A tyrosine on one of the target's helices, flanked by an arginine and a glutamate, marked a site that also took in several loops rich in acidic residues. The target was a PAS domain-containing protein from Nocardioides sp. HM61, and the binder was a nanobody of 113 residues. All structures and changes in binding described here were computed, and none was measured.

Target sequence: MKRNVERLRQELEETGQQLADLRSRFDDAQQVANMGDFDWHIESDESSWSDQLYRIYGYQPQEFNASYDRFLSMVHPDDRDAVTATHRRVYETGGAWSMVERIVRPDGEVRHLATNGEVVKDEVGTPVRLRGTCVDITDRLRAENVVQGISAARLALQMGDVDSVAAFLDRTLQAARAMTTGDLVLNRSDDPDERGMVRSAARSRQT

Starting nanobody: EVQLVESGGGVVQPGGSLRLSCVASRIDYELKAIAWYRQTPGNQRDWLATIPRSGRTFYADSVKGRFTVSRDNAKNTVYLQMNSLRPEDTALYYCRDLLKNYWGQGTLVTVSS

Structure prediction before any mutation:
């Protein structure tokens, strides 16, 4: 009796340590892949975000309770209609979606997320969750744009159009830099539920 | 302990309209995300529409454009407005609180020529 109870305790402790190790390794892999995951429960309007998803959005892990409105407030204003239309369509029809949307970090930096998700239905066929993954593809998109610009500059050089080489490179770097900037109005509140919320572009923002 | 109560069912001609209401049996229970369903004899319940507390609305294809779900949080009530009713809409209509999985007993809608 006593030996059986002690064996069960040790197995429970070992299982608990294995789970903690797996969670840590999963977070490490997500950081390397620049990937986060989410699971939005429609009934409570609560989302479970992985630690890496918070970091992608520019927050500390678990800094706030993610709701749909909170999530949408961090989506680039120009992408909000497409995001909401996609989520509505998938909720109403069931199935999966794939899209790229822009999000805005609290410091104003724009990131590009490749999102893949699906609807989960309960046993009576009610859509109850939206879950999926987001990969931050900003650096990859910037690098691809730069490679394309370098290739164009190389072709211009091979054709003897030396004057165009610097122009191609300058325009390429300028366009890649513009991918992460915007004319946006940020909420700087100390309230965790409102900090970094994006309202709209400034109407009269001029250089 | 909490039940939902549907009301507003009745008999209506094709093309007619009805407005269903969903309330909680206890005043102290605040409705959360509410979904509407209907059931015909011998069949499973069909999901029709969902309205989370935020007020966003979602509809099954079979009722989209004809049915409108809404809520009045000050009255703690959810409504299902049913327009352009058809004989195939004849069913027992239920509301359900998705957070607590509370159901009502249903209200009968009959669409007959």
């Amino acid at each position: 009796m006593k030996r059986n109870v002690e064996r069960l305790r040790q197995e429970l402790e070992e299982t608990g340590q294995q789970l903690a190790d797996l969670r840590s390794r999963f977070d490490d892999a997500q950081q390397v892949a620049n990937m986060g995951d989410f699971d939005w429960h429609i009934e409570s309007d609560e989302s479970s975000w992985s630690d890496q998803l918070y970091r992608i959005y520019g927050y500390q892990p678990q800094e706030f309770n993610a709701s749909y409105d909170r999530f949408l407030s961090m989506v680039h204003p120009d992408d909000r209609d497409a995001v909401t239309a996609t989520h509505r369509r998938v909720y109403e029809t069931g199935g999966a979606w794939s899209m790229v949307e822009r999000i805005v970090r609290p410091d104003g930096e724009v990131r590009h997320l490749a999102t893949n998700g699906e609807v989960v239905k309960d046993e009576v066929g009610t859509p109850v969750r939206l879950r999926g993954t987001c990969v931050d593809i900003t650096d990859r998109l910037r690098a691809e744009n730069v490679v394309q610009g370098i290739s164009a500059a190389r072709l211009a050089l091979q054709m003897g159009d030396v004057d165009s080489v610097a122009a191609f490179l300058d325009r390429t770097l300028q366009a890649a830099r513009a991918m992460t900037t915007g004319d946006l109005v940020l909420n700087r509140s100390d309230d965790p539920d409102e900090r970094g919320m994006v309202r709209s572009a400034a109407r009269s923002r001029q250089t | 302990e909490v039940q939902l109560v549907e009301s507003g069912g009745g008999v209506v001609q094709p093309g007619g309209s009805l407005r269903l209401s969903c309330v909680a049996s206890r005043i102290d229970y605040e409705l959360k995300a509410i979904a509407w369903y209907r059931q015909t004899p011998g069949n499973q319940r069909d999901w029709l529409a969902t309205i989370p507390r935020s007020g966003r609305t979602f509809y099954a294809d079979s009722v989209k454009g004809r049915f409108t779900v809404s809520r009045d949080n000050a009255k703690n009530t959810v409504y299902l407005q049913m327009n352009s009713l058809r004989p195939e809409d004849t069913a027992l209509y239920y509301c359900r609180d998705l957070l607590k999985n509370y159901w009502g007993q249903g209200t009968l809608v009959t669409v007959s020529s």

Residues are numbered sequentially along each chain, not by an antibody scheme. That tyrosine, the target's Y91, lay against the binder's W47, T50 and F58 in the starting model. CDR2 also reached the target's Y68, D69, R88 and E92, while CDR1 and CDR3 met loop residues E43, S44, D122 and T126. Each trial made one or more swaps in the template, meaning the best design up to that point, and was compared with it.

## Trial 1: R56M, T57Q and L99Y

With R56M and T57Q in CDR2 and L99Y in CDR3, the nanobody was predicted to bind better. M56 gave up the arginine's salt bridge to the target's D69 but still rested against Y68. Q57 kept the hydrogen bond to the target's R88, which ran through the backbone. At position 99, leucine had touched only the target's S44, whereas the longer tyrosine also covered E43. The broader contact may have helped, but the swaps were not tested separately. All three entered the template.

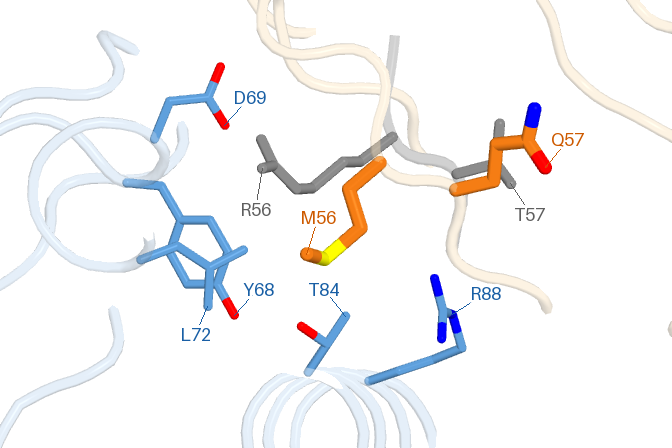
R56M and T57Q near the target's Y68, D69 and R88, with old side chains in gray, new ones in orange and target residues in blue. The close-ups each come from a single predicted structure, whose polar contacts are dashed; the text goes by what most predictions agree on, which may be fewer bonds.

## Trial 2: A33E, F58R and Y99N

Combining A33E in CDR1, F58R in CDR2 and Y99N in CDR3 was expected to hurt greatly. The variant could not be placed reliably on the target, so its contacts were unknown. In the template, A33 and Y99 lay against the target's E43, and F58 against R88 and Y91. A glutamate beside E43 or an arginine beside R88 would bring like charges together, and asparagine would offer less surface than tyrosine. Any of these could have contributed.

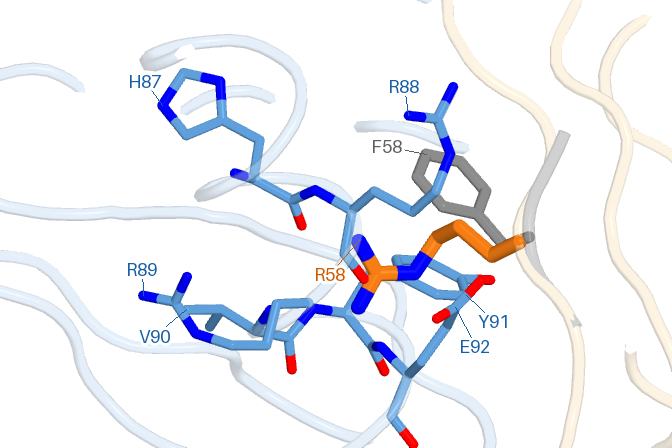
F58R, laid onto the template's pose, with the target's H87 to E92.

## Trial 3: R96H

The single CDR3 swap R96H ranked far worse, and the model gave no dependable binding pose. R96 had formed a salt bridge with the target's D122 and a hydrogen bond with T126. Histidine is shorter and mostly uncharged at neutral pH, so it probably could not supply the reach or charge that this acidic loop favored.

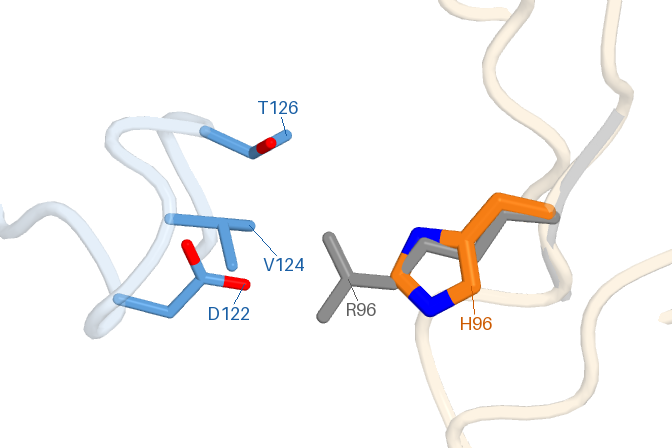
R96H, overlaid on the template's pose, near the target's D122, V124 and T126.

## Trial 4: T50F, S54Q and F58S

A variant carrying T50F, S54Q and F58S, all in CDR2, was predicted to bind much worse. Its position on the target was uncertain. T50 had both hydrogen-bonded to and packed against the target's Y91, F58 had covered R88 and Y91, and S54 had only grazed D45 and D69. Removing a hydroxyl at 50 and a ring at 58 plausibly disturbed the fit around Y91, though no one swap could be blamed.

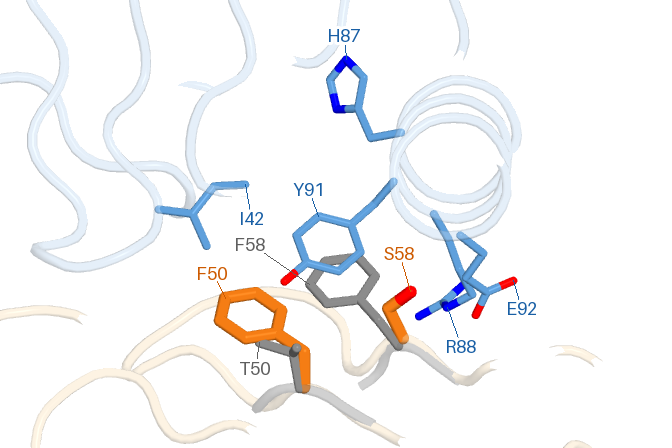
F58S and T50F, placed on the template's pose, around the target's R88 and Y91.

## Trial 5: F58W

On its own, F58W in CDR2 ranked worse. Tryptophan retained the phenylalanine's contacts with the target's R88 and Y91 and added W40, I42 and E92, so the contacts did not explain the result. The larger ring may have fitted with some strain. Touching more of the target was not enough, and the template kept F58.

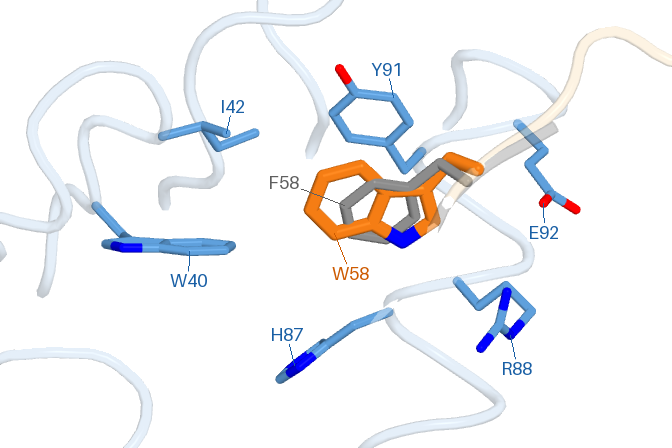
F58W among the target's W40, I42, R88, Y91 and E92.

## Trial 6: N101K

The CDR3 swap N101K was expected to help. Asparagine had made no lasting contact, whereas lysine lay along the target's E123 and formed a salt bridge with it. The binder's R96 also gained a salt bridge to E123, while losing its hydrogen bond to T126. Elsewhere, L98 reached the target's V128, and A33 formed a backbone-to-backbone hydrogen bond with E43. A second positive charge at the acidic loop seemed to seat the neighboring residues more closely. K101 joined the template.

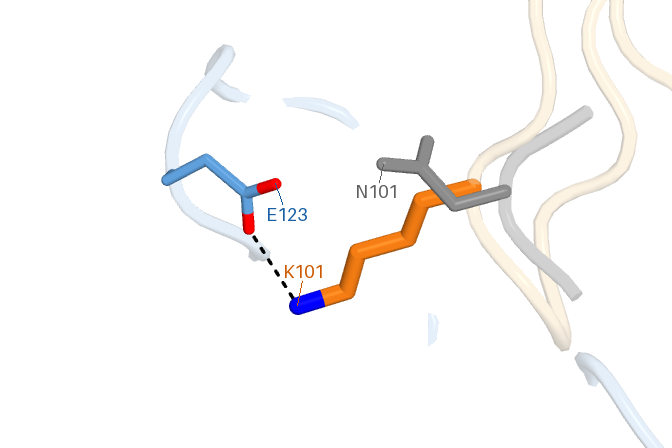
N101K beside the target's E123.

## Trial 7: T50W, M56F and Y59K

Together, the CDR2 swaps T50W, M56F and Y59K ranked far worse, leaving no trustworthy pose. The template's T50 had bonded to the target's Y91, M56 had leaned on Y68, and Y59 had made a backbone hydrogen bond to E92. As in trial 4, a large ring replaced the small threonine, which suggested crowding at Y91. Both trials included other swaps, however, so this remained an inference.

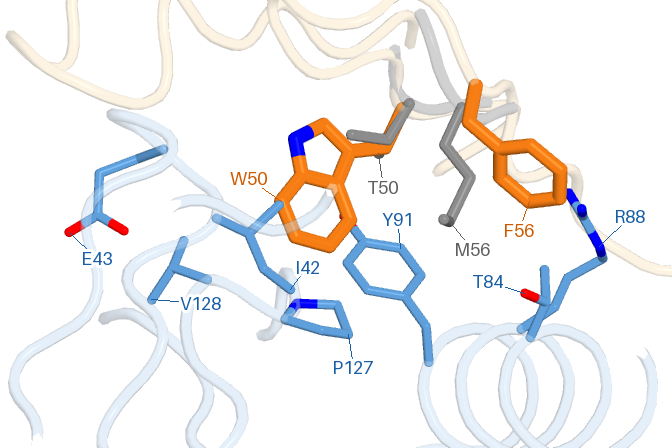
T50W and M56F, superposed on the template's pose, with target residues including I42, R88 and Y91.

## Trial 8: K32E, Y99L and K101N

Predicted binding was much worse with K32E in CDR1 and the CDR3 reversions Y99L and K101N. K32 had just brushed the target's E43, and glutamate made no stable contact. L99 scarcely reached E43 and S44, and N101 lost the pairing with E123. The bonds from the binder's A33 to E43 and R96 to E123 disappeared, as did P52's contact with I42. R96 regained T126 and W47 touched P127, evidently without compensating. The variant carried less positive charge toward an acidic surface, a likely cost, but each swap's share was unresolved.

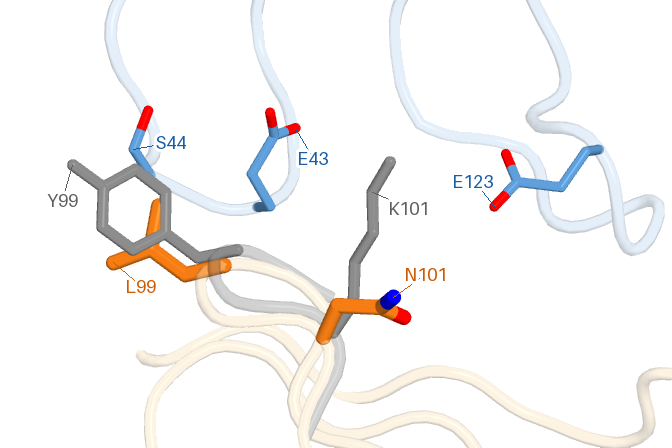
Y99L and K101N with the target's E43, S44 and E123.

## Trial 9: K101F

K101F, in CDR3, was expected to hurt severely. Phenylalanine found no steady partner where lysine had paired with the target's E123. The other gains of trial 6 went too: the binder's A33 lost its backbone bond to E43, R96 its bridge to E123, and L98 its contact with V128. Y37 and R96 gained contacts with the target's T126 instead. Since neither asparagine nor phenylalanine engaged E123, the lysine's charge appeared to matter more than bulk.

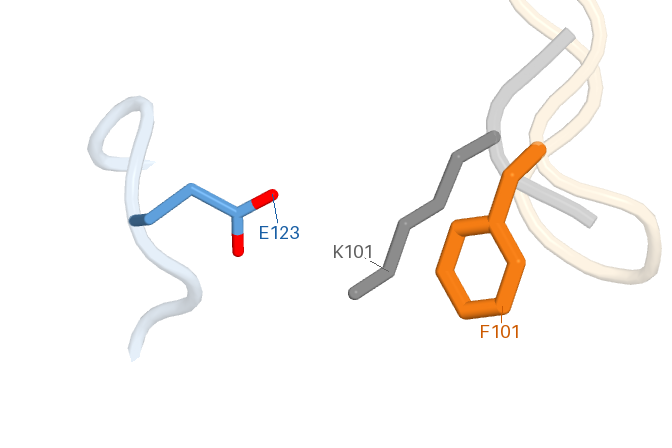
K101F near the target's E123.

## Trial 10: Y99T

With Y99T in CDR3 as its only swap, the nanobody was predicted to bind far worse. Tyrosine had spanned the target's E43 and S44, but the short threonine hardly touched E43. The binder's L98 lost E43 and V128, and A33 lost its backbone bond to E43. Contacts gained by W47 with P127, F58 with E92 and R96 with T126 did not make up for this. The ring seemed to steady the binder against the E43 loop, consistent with the poorer ranking of designs bearing leucine or asparagine here.

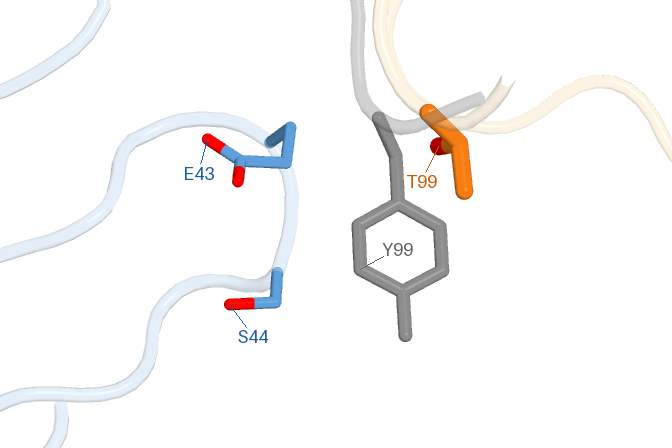
Y99T beside the target's E43 and S44.

## Trial 11: L98W

Replacing the neighboring CDR3 residue, L98W, ranked far worse and yielded no credible pose. Leucine had sat among the target's E43, T126 and V128, where two loops came together. Tryptophan was probably too large for that space.

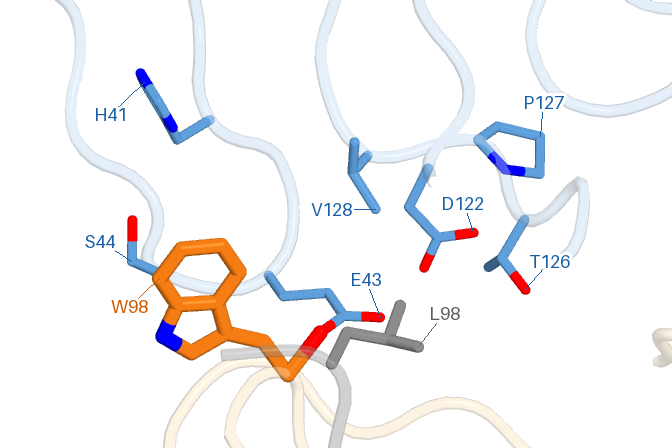
L98W with the target's E43, T126, V128 and nearby residues.

## Trial 12: Y59T, L98P and Y99N

Y59T in CDR2, with L98P and Y99N in CDR3, was expected to hurt badly. The model did not settle on a binding mode. Y59's backbone bond to the target's E92 could in principle have survived a new side chain. Proline, however, would constrain CDR3 and shorten the side chain facing E43, T126 and V128, while asparagine would remove the ring over E43 and S44. These effects could not be separated.

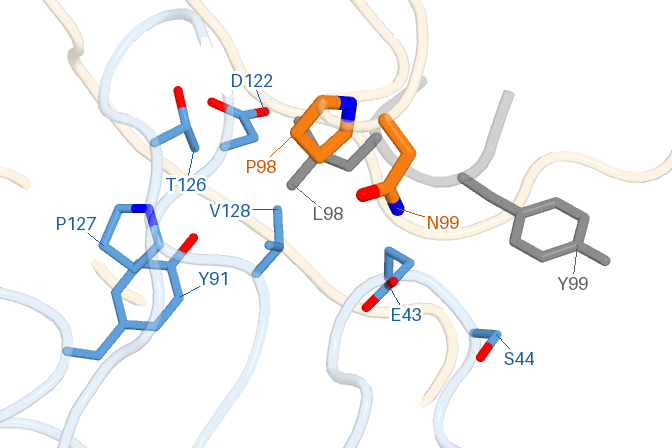
L98P and Y99N, laid onto the template's pose, near the target's E43, S44, T126 and V128.

## Trial 13: S54N

The CDR2 swap S54N was predicted to improve binding. Serine had only skimmed the target's D45, and asparagine packed against it. The slightly longer polar side chain apparently closed a gap at the edge of the interface, although no new hydrogen bond was seen. N54 was carried into the template.

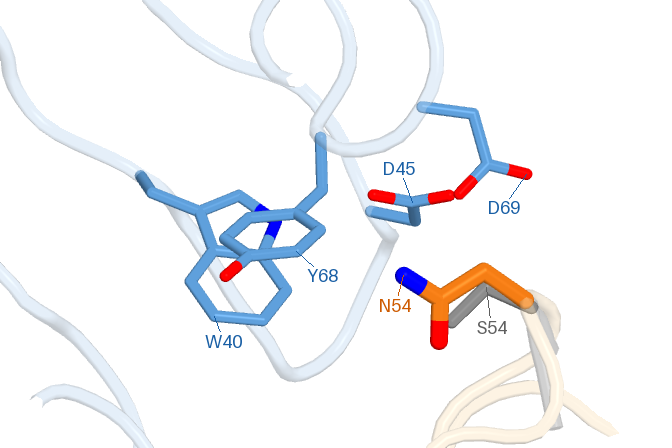
S54N with the target's W40, D45, Y68 and D69.

## Trial 14: N54K, Q57D and L98Y

The combination of N54K and Q57D in CDR2 with L98Y in CDR3 ranked far worse, with no reliable placement. N54 had contacted the target's D45, Q57 had bonded through the backbone to R88, and L98 had met E43, T126 and V128. Both new charges would have faced opposite ones, yet the variant fared poorly. Crowding by a ring at 98, as suspected in trial 11, was a possible cause, but was not isolated.

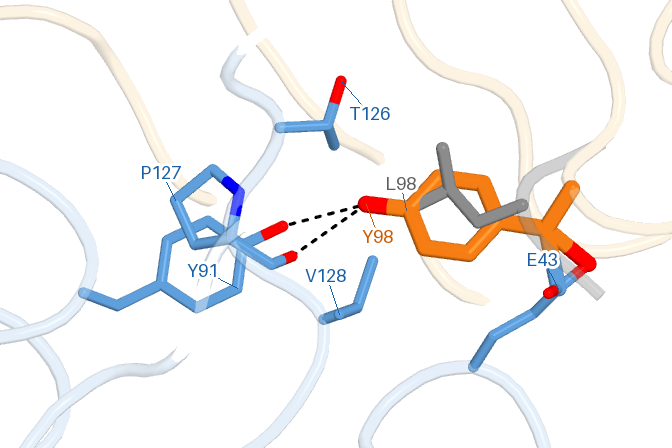
L98Y near the target's E43, T126, P127 and V128.

## Trial 15: R96L

R96L, in CDR3, was predicted to bind much worse. Arginine had bridged the target's D122 and E123, whereas leucine held no persistent contact. The binder's K101 moved from E123 to D122, and L98 lost V128. A lone lysine apparently could not serve both acids. Together with R96H, this pointed to a need for a long, positively charged side chain at 96.

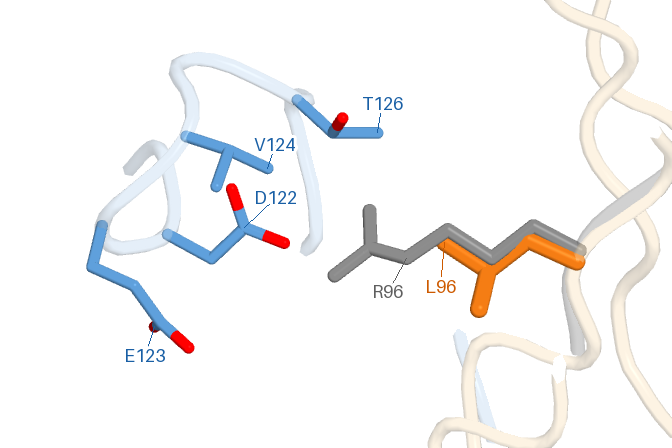
R96L facing the target's D122, E123, V124 and T126.

## Trial 16: A33Y

A33Y, in CDR1, was expected to hurt greatly, and the resulting pose was too uncertain to interpret. Alanine had packed against the target's E43, close enough for their backbones to hydrogen-bond. A bulky side chain probably prevented that approach, which would also fit the outcome of the variant containing A33E.

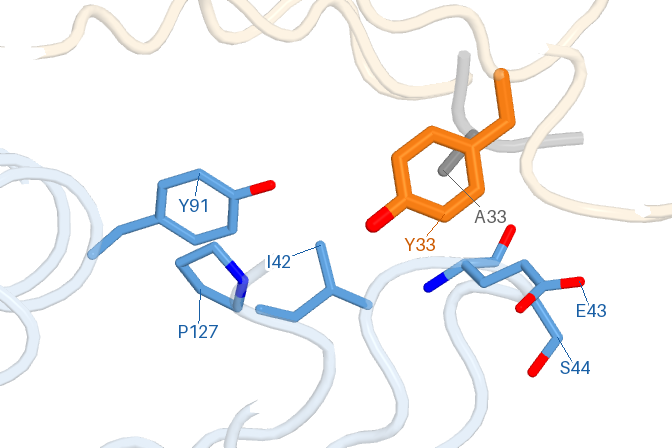
A33Y with the target's I42, E43, S44 and Y91.

## The best design

The best design was the template from trial 13, carrying S54N, R56M, T57Q, L99Y and N101K. It was predicted to bind far better than the starting nanobody, and its interface was modelled with confidence.

Final sequence: EVQLVESGGGVVQPGGSLRLSCVASRIDYELKAIAWYRQTPGNQRDWLATIPRNGMQFYADSVKGRFTVSRDNAKNTVYLQMNSLRPEDTALYYCRDLYKKYWGQGTLVTVSS

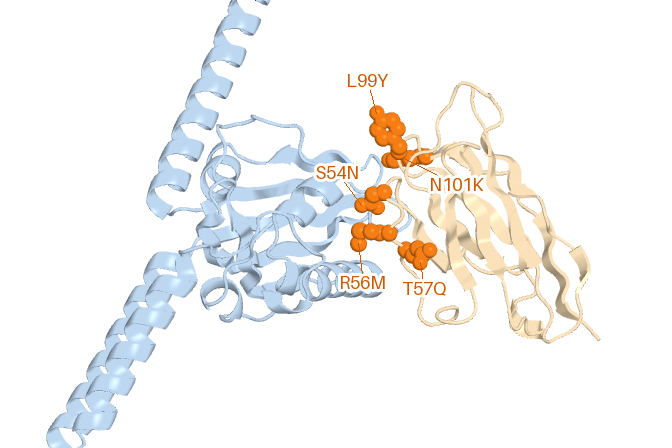
The whole final complex, with the target in pale blue, the binder in pale orange and side chains that differ from the start as orange spheres.

## What the predictions favored

At the target's D122 and E123, the predictions favored two long positive side chains, the binder's R96 and K101. Along the target's E43 loop, they favored a small residue at binder position 33, a medium-sized aliphatic one at 98 and a tyrosine at 99. A modest polar side chain, N54, suited the target's D45.

Around the target's Y91, phenylalanine at 58 ranked above tryptophan, and T50 supplied a hydrogen bond, though it was never swapped alone. M56 against the target's Y68 and Q57 at R88 were compatible with the best ranking but had no individual evidence of benefit. The binder's Y37, W47, P52 and K64 also contacted the target and were never varied.

The predictions argued against removing positive charge at 96 or 101, shrinking 99, and placing large rings at 33, 98 or, less certainly, 50.